Engineer: The target is a bacterial FecR domain-containing protein, possibly just one domain of it. The site is formed by short helices and neighbouring strands and loops.

Target sequence: MNDLRNIVSALVVSVFAWAPLMSHAQTEPVGFVKTVKGEAWITTAGQRVPAQLGTPVMQGSQLKTGPAGTLGVTFKDNTVMSFGPDTEMTVDEYLYAPAQGQLKLGTRLAKGSLNYVSGMLAKLKPEAVTVKTPGGIIGVRGTQFAATVQETP

Starting nanobody: QVQLVESGGGLVQAGGSLRLSCAASGFTFSIRAIGWYRQAPGKQRELVAAIDIDGQTLYADFVEGRFTISRGNAKNTVYLQMNSLSVEDTAVYYCATVEPFPGGRYKRYWGQGTQVTVSS

This is the structural model for those sequences.
């Protein structure tokens, strides 16, 4: 029998043990991983974890996918971002406090590809959403849009 | 002509209920969400609740389950059912939406507002 599945159990125990050390009340997650294929990682506050269904995404988190990896994240406002292979993206800002007029979603797509499906934040205030790329800043375009960072020689 | 028309405001005693309606018409392009906002004297306008074309809803934290936003059948009509009202809910209530245009441009529209007054 292949017992490498026990690595998943040990990983779960490690995450559980780590969670009490991180249980001081700081910030809430801004989103969660909903799909993952191949290899993908979430790095938050310098700590890199494999992306799995339910992995939290925080403001400041870096999301990466491997050469055959894909990753899907749903944010609190039901924005959906899907990432193709070889993607690197950071959630620079996320403010979803509509009662206080605080609506902001700023991301930086350093490489790879993004498919963006608008949630309530963009439907209410599309100008509050930006995707920064090496080639410029992309705003919301309709209900859904895609962005790709083109590789230069 | 683009119009957002609110109705249903009025005077109500604390603990009472009101139902607000917002009818939106005259848009050239599809609107994706309608939001209810409120503004009390001397305060900034704040979002109360919103609903999108897919039926997704959003409530401000201060709503605390007291209000329900809903859409009318196959229409750009939106209702805000407000229960368990308190004096702090006294404000002018506005509906608003954003109309997208070709070229990635947007225009925001507001209704005239309807006054809600909650007496203690």
């Amino acid at each position: 029998m292949n017992d490498l599945r026990n690595i998943v159990s040990a990983l779960v125990v490690s995450v559980f043990a780590w969670a009490p050390l991180m249980s001081h009340a700081q910030t809430e997650p801004v989103g969660f991983v909903k799909t993952v294929k191949g290899e993908a990682w979430i790095t938050t506050a310098g700590q890199r974890v494999p992306a799995q269904l339910g992995t939290p995404v925080m403001q400041g988190s870096q999301l990466k996918t491997g050469p055959a990896g894909t990753l899907g994240v749903t944010f609190k406002d039901n924005t959906v971002m899907s990432f193709g292979p070889d993607t690197e993206m950071t959630v620079d800002e996320y403010l979803y406090a509509p009662a206080q007029g605080q609506l902001k979603l700023g991301t930086r797509l350093a490489k790879g590809s993004l498919n963006y499906v608008s949630g309530m934040l963009a439907k209410l205030k599309p100008e509050a959403v930006t995707v920064k790329t090496p080639g410029g800043i992309i705003g919301v375009r309709g209900t859904q849009f895609a962005a790709t960072v083109q590789e230069t020689p | 002509q683009v119009q957002l028309v609110e109705s249903g405001g009025g005077l109500v005693q604390a603990g009472g209920s009101l139902r607000l309606s917002c009818a939106a018409s005259g848009f050239t392009f599809s609107i994706r969400a309608i939001g209810w906002y409120r503004q009390a004297p001397g305060k900034q306008r704040e979002l109360v609740a919103a609903i999108d074309i897919d039926g997704q809803t959003l409530y401000a934290d201060f709503v605390e389950g007291r209000f329900t936003i809903s859409r009318g059948n196959a229409k750009n009509t939106v209702y805000l059912q407000m229960n368990s009202l308190s004096v702090e809910d006294t404000a002018v209530y506005y509906c608003a939406t954003v109309e997208p245009f070709p070229g990635g441009r947007y225009k925001r529209y507001w209704g005239q507002g309807t006054q809600v007054t909650v007496s203690s």

How do its variants rank?

Analyst: Every structure and binding effect here is a prediction, with no measurement behind it. Each design is built on and compared with the reference, the best design so far. Numbering is sequential along each chain, with no antibody scheme.

Engineer: What do the binder changes A33R in CDR1 and D52S in CDR2 do?

Analyst: Computed binding goes down sharply. A33 sits close to target M120, K123 and L124, while D52 forms a salt bridge with that lysine. The variant has no reliable placement. Crowding by arginine or loss of the acid could be responsible.

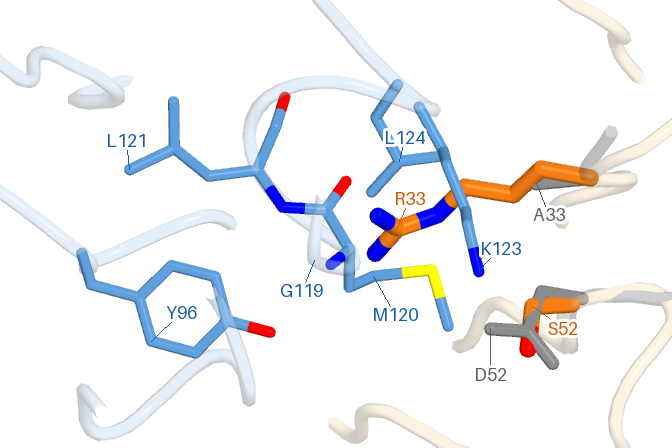
A33R and D52S overlaid on the reference pose near target M120, K123 and L124, with old side chains gray, new ones orange and target residues blue. Only one of the repeated predictions is pictured each time, with dashes for its possible hydrogen bonds; the description keeps to bonds found in a majority of the models.

Engineer: And D52E alone?

Analyst: It is expected to hurt badly. Aspartate lies against target M120 and K123, but with glutamate no convincing complex emerges. The charge is unchanged, so side-chain length probably matters.

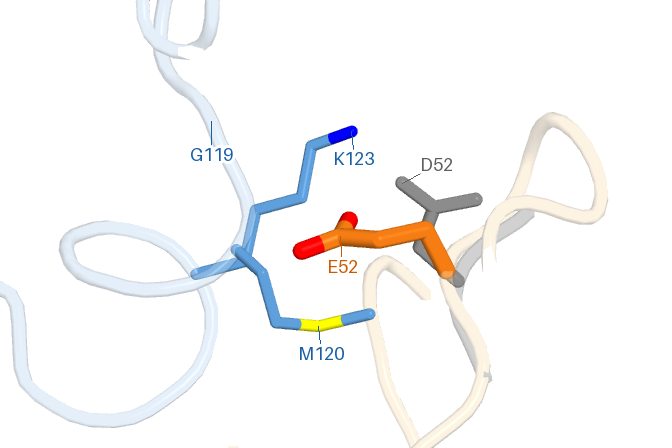
D52E overlaid on the reference pose beside target G119, M120 and K123.

Engineer: What about A50G with D52S, both in CDR2?

Analyst: Computed binding falls steeply, and the binding mode becomes uncertain. Glycine removes the methyl that meets target M120 and L124, and serine cannot make the salt bridge. Either loss may contribute.

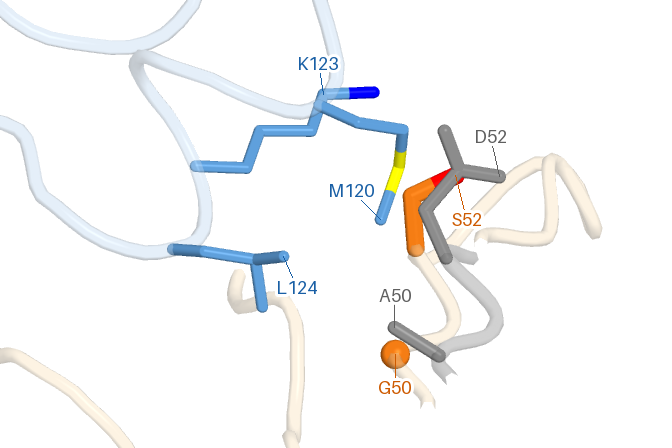
A50G and D52S with target M120, K123 and L124.

Engineer: How do Q56K in CDR2 and V98K in CDR3 fare?

Analyst: They are expected to hurt greatly. Binder Q56 hydrogen-bonds to target N78, and binder V98 rests against target P126. The new side chains cannot be placed reliably, but long, charged lysines plausibly suit neither a neutral polar contact nor a nonpolar ring.

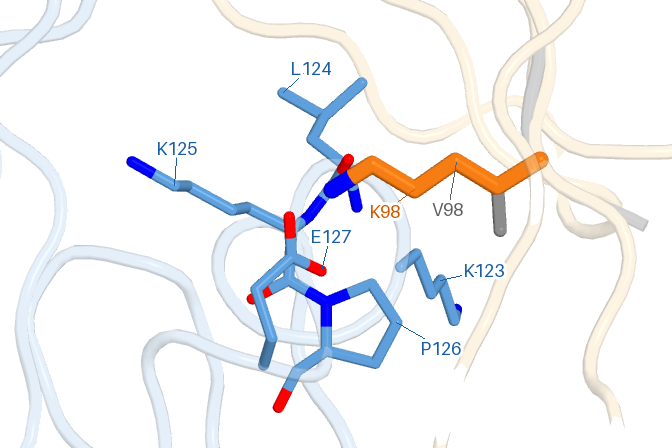
V98K overlaid on the reference pose near target L124, K125 and P126.

Engineer: Suppose R32W in CDR1 comes with A50L?

Analyst: Computed binding drops a long way. Binder R32 contacts target K123 in the reference, whereas the variant finds no dependable fit. Both replacements add bulk, so crowding is possible, though their effects cannot be separated.

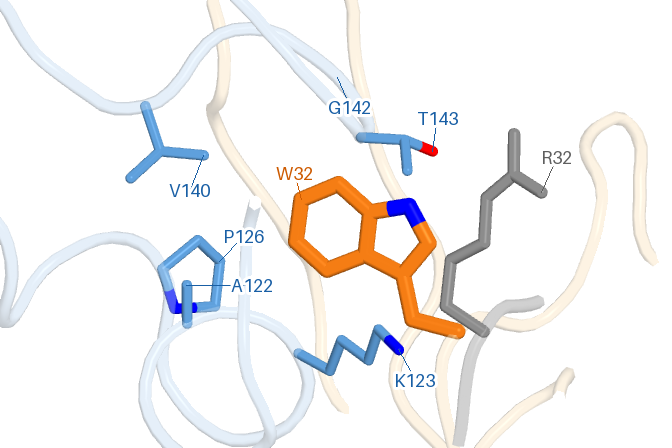
R32W overlaid on the reference pose near target K123, G142 and T143.

Engineer: What happens with S30N in CDR1 and P100L in CDR3?

Analyst: Computed binding goes up, and both changes enter the reference. Position 30 makes no stable contact before or after. Neither does P100, but leucine reaches target P126. Binder Y106 also gains contact with target E127 and loses its hydrogen bond to the target V140 backbone. The added nonpolar contact is a plausible cause, though this pair alone cannot establish that.

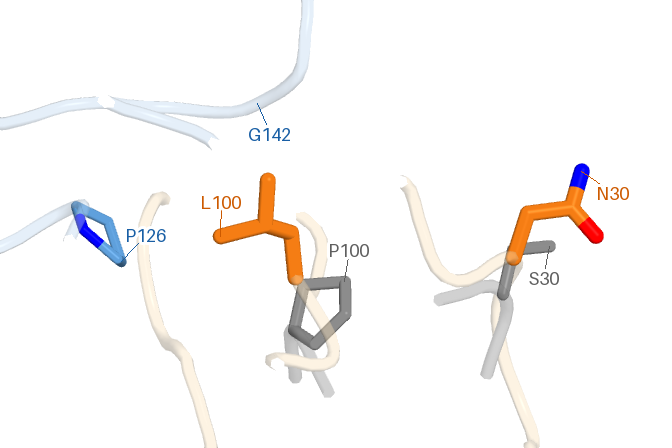
P100L and S30N, with target P126 and G142.

Engineer: And Y106T, further along CDR3?

Analyst: It is expected to help, and is carried forward. Tyrosine touches target P126 and E127, while threonine keeps only P126. In the binder framework, L47 gains contact and a backbone-to-backbone hydrogen bond with target A99, which binder A60 stops touching. The smaller residue may let the nanobody settle differently.

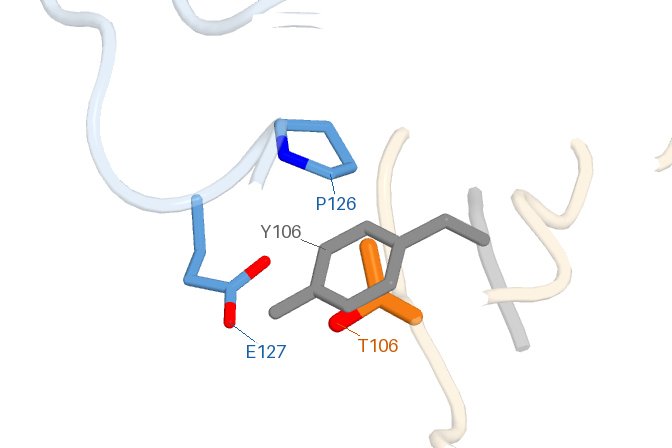
Y106T beside target P126 and E127.

Engineer: What does L100N do?

Analyst: Computed binding goes down. Asparagine still meets target P126, and adds contact with V140 and a hydrogen bond to the G142 backbone. Those gains do not explain the decline, though burying an amide may cost more than it returns.

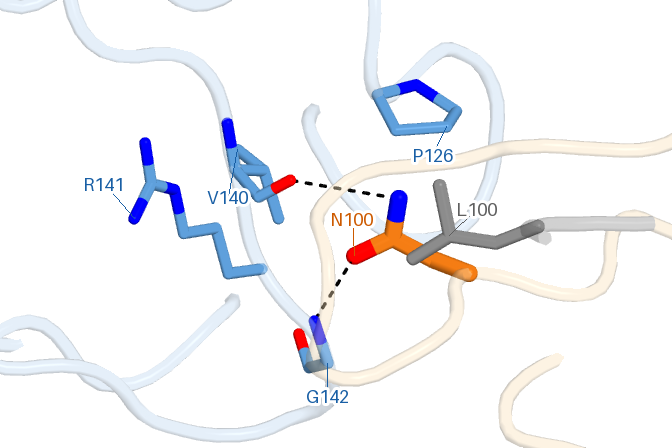
L100N with target P126, V140, R141 and G142.

Engineer: How about R32Q with A50K?

Analyst: The pair is expected to hurt severely. In the current reference, binder R32 lies against target K123, G142 and T143, and binder A50 just grazes target M120 and L124. The variant has no trustworthy orientation. Glutamine may lack arginine's reach, or lysine may force charge into a tight, nonpolar space.

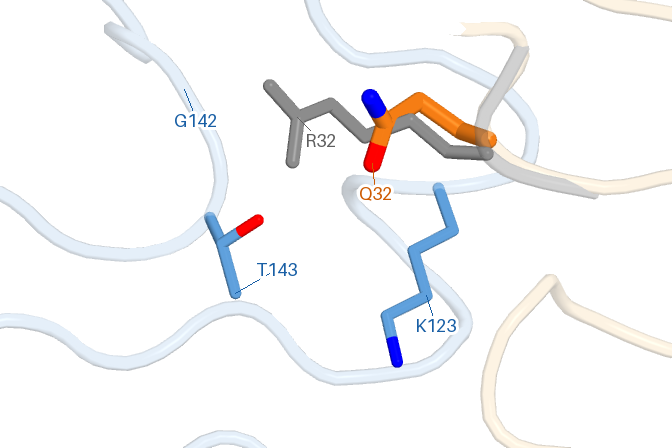
R32Q overlaid on the reference pose near target K123, G142 and T143.

Engineer: And T106N?

Analyst: Predicted binding goes down. Both residues touch target P126, but contacts shift elsewhere. Binder L58, A60 and L100 gain some, while binder L47 loses its contact and hydrogen bond with target A99, and binder D52 fits less closely against target K123. Threonine's branched shape may support a better seating.

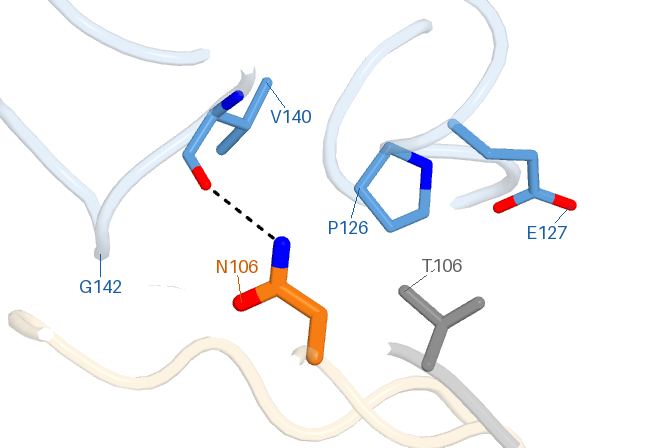
T106N with target P126, E127, V140 and G142.

Engineer: What comes of G104F with T106H, both in CDR3?

Analyst: Computed binding goes far down. G104 only brushes target V140 and R141, whereas phenylalanine meets target I138, G139 and R141. Histidine keeps target P126 and adds a hydrogen bond to E127. The extra contacts leave the loss unexplained, although replacing glycine might strain the loop.

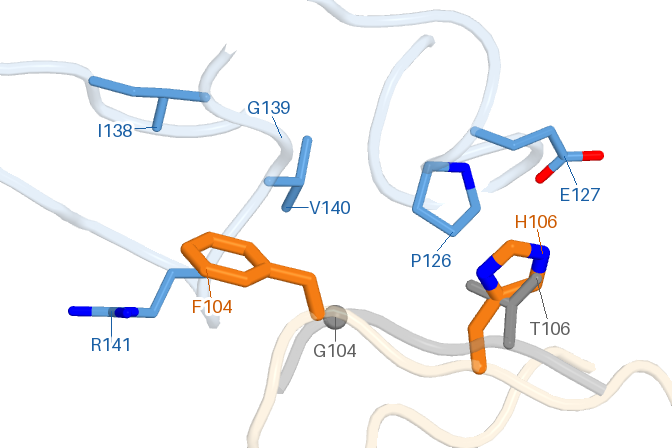
G104F and T106H near target P126, E127, I138 and R141.

Engineer: What if L100P restores the starting proline?

Analyst: That is expected to hurt. Contact with target P126 becomes marginal, and binder L47 fits less closely against target A99, though binder A50 moves against target M120. Since binder N30 stays, this comparison shows that leucine itself contributes to the prediction.

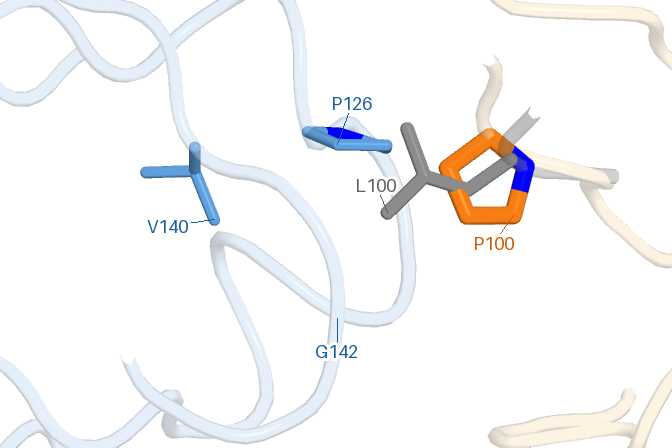
L100P beside target P126, V140 and G142.

Engineer: And G103E in the same loop?

Analyst: Computed binding is about level, so the reference keeps glycine. G103 skims target R141, and glutamate makes no lasting contact. An opposite charge nearby does not guarantee a salt bridge.

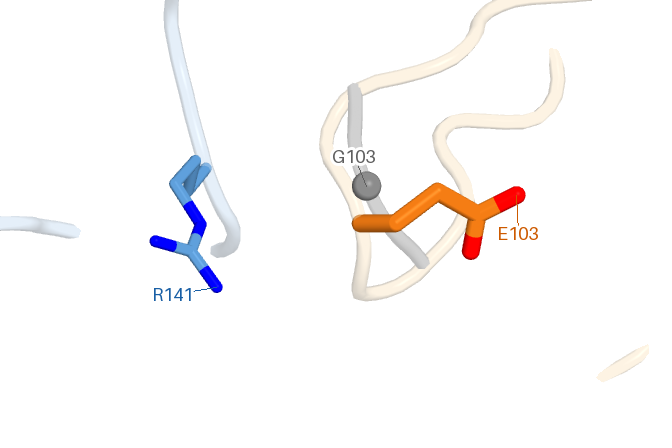
G103E with target R141.

Engineer: How does R32E with G104Y compare?

Analyst: There is a large fall in computed binding, with no credible bound arrangement. Glutamate shortens the side chain that meets target K123, G142 and T143 and reverses its charge. Tyrosine puts a ring where glycine passes target V140 and R141. Either could disturb the fit.

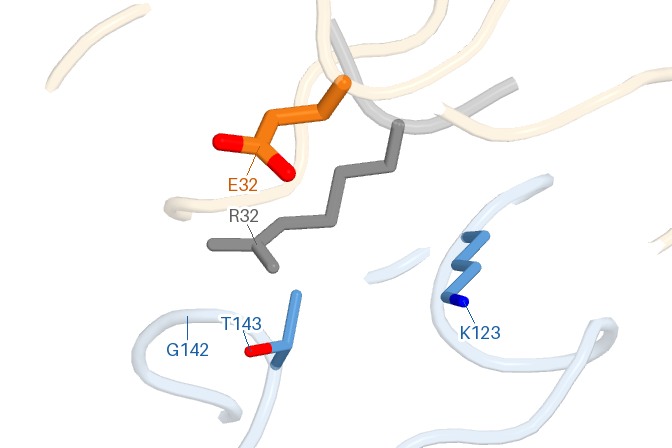
R32E with target K123, G142 and T143.

Engineer: What about A50Y by itself?

Analyst: It is expected to hurt a great deal. Alanine lightly touches target M120 and L124, and with tyrosine the nanobody cannot be positioned with confidence. There is probably too little room for a ring.

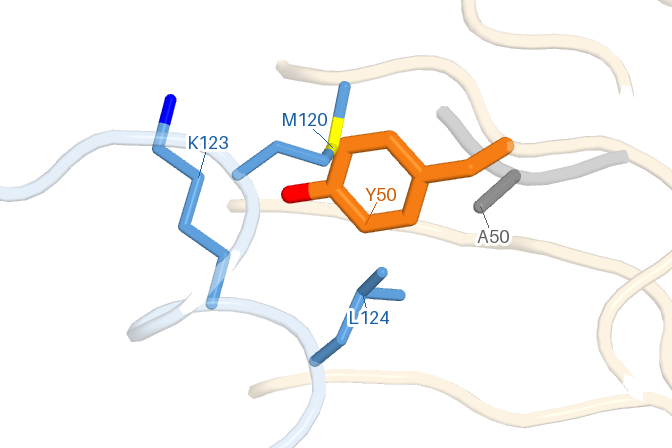
A50Y overlaid on the reference pose near target M120, K123 and L124.

Engineer: And L58W in CDR2?

Analyst: Computed binding goes up, making this the reference. Leucine contacts target P98 and M120, whereas tryptophan covers target Y96, P98 and A99. Binder L47 also gains target L124. The broad indole ring likely suits this aromatic and nonpolar patch.

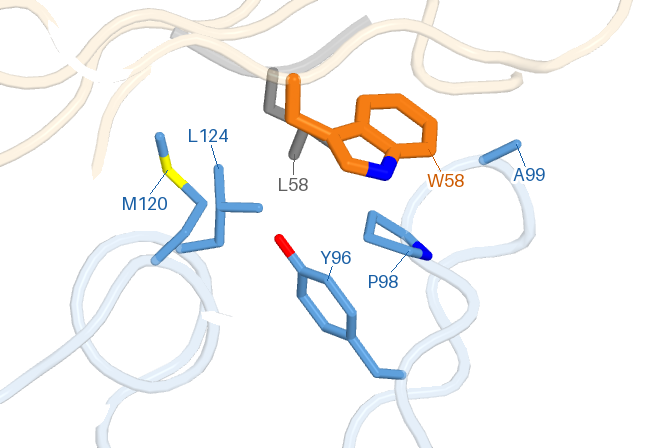
L58W with target Y96, P98, A99, M120 and L124.

Engineer: Which design is best overall?

Analyst: The one carrying S30N, L58W, P100L and Y106T. Its computed binding is far above that of the start, and its interface is predicted with confidence.

Its sequence: QVQLVESGGGLVQAGGSLRLSCAASGFTFNIRAIGWYRQAPGKQRELVAAIDIDGQTWYADFVEGRFTISRGNAKNTVYLQMNSLSVEDTAVYYCATVELFPGGRTKRYWGQGTQVTVSS

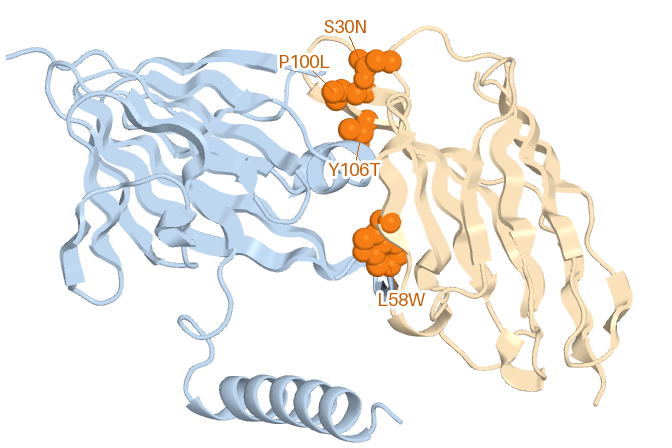
The whole final complex, with the target pale blue, the binder pale orange and side chains that differ from the start as orange spheres.

Engineer: So what does this target want from a binder?

Analyst: The predictions favor nonpolar cover on two patches. Binder W58 and L47 meet target P98 and A99, with L47 adding a backbone hydrogen bond. Binder V98, L100 and T106 gather around target P126, with leucine preferred at 100 and compact threonine at 106.

Polar contacts complete the modelled interface. Binder D52 and D54 form salt bridges with target K123, which binder R32 and A33 also touch. Binder Q56 hydrogen-bonds to target N78 and the D77 backbone. Binder R108 pairs with target E127 and hydrogen-bonds to the L124 backbone.

The predictions also favor keeping a short acid at binder position 52 and alanine at 50, and avoiding glutamate and tyrosine there, respectively. Replacing binder R32 or A33, or placing lysines at 56 and 98 or aromatics at 104, looks unfavorable too, though that evidence comes only from paired changes.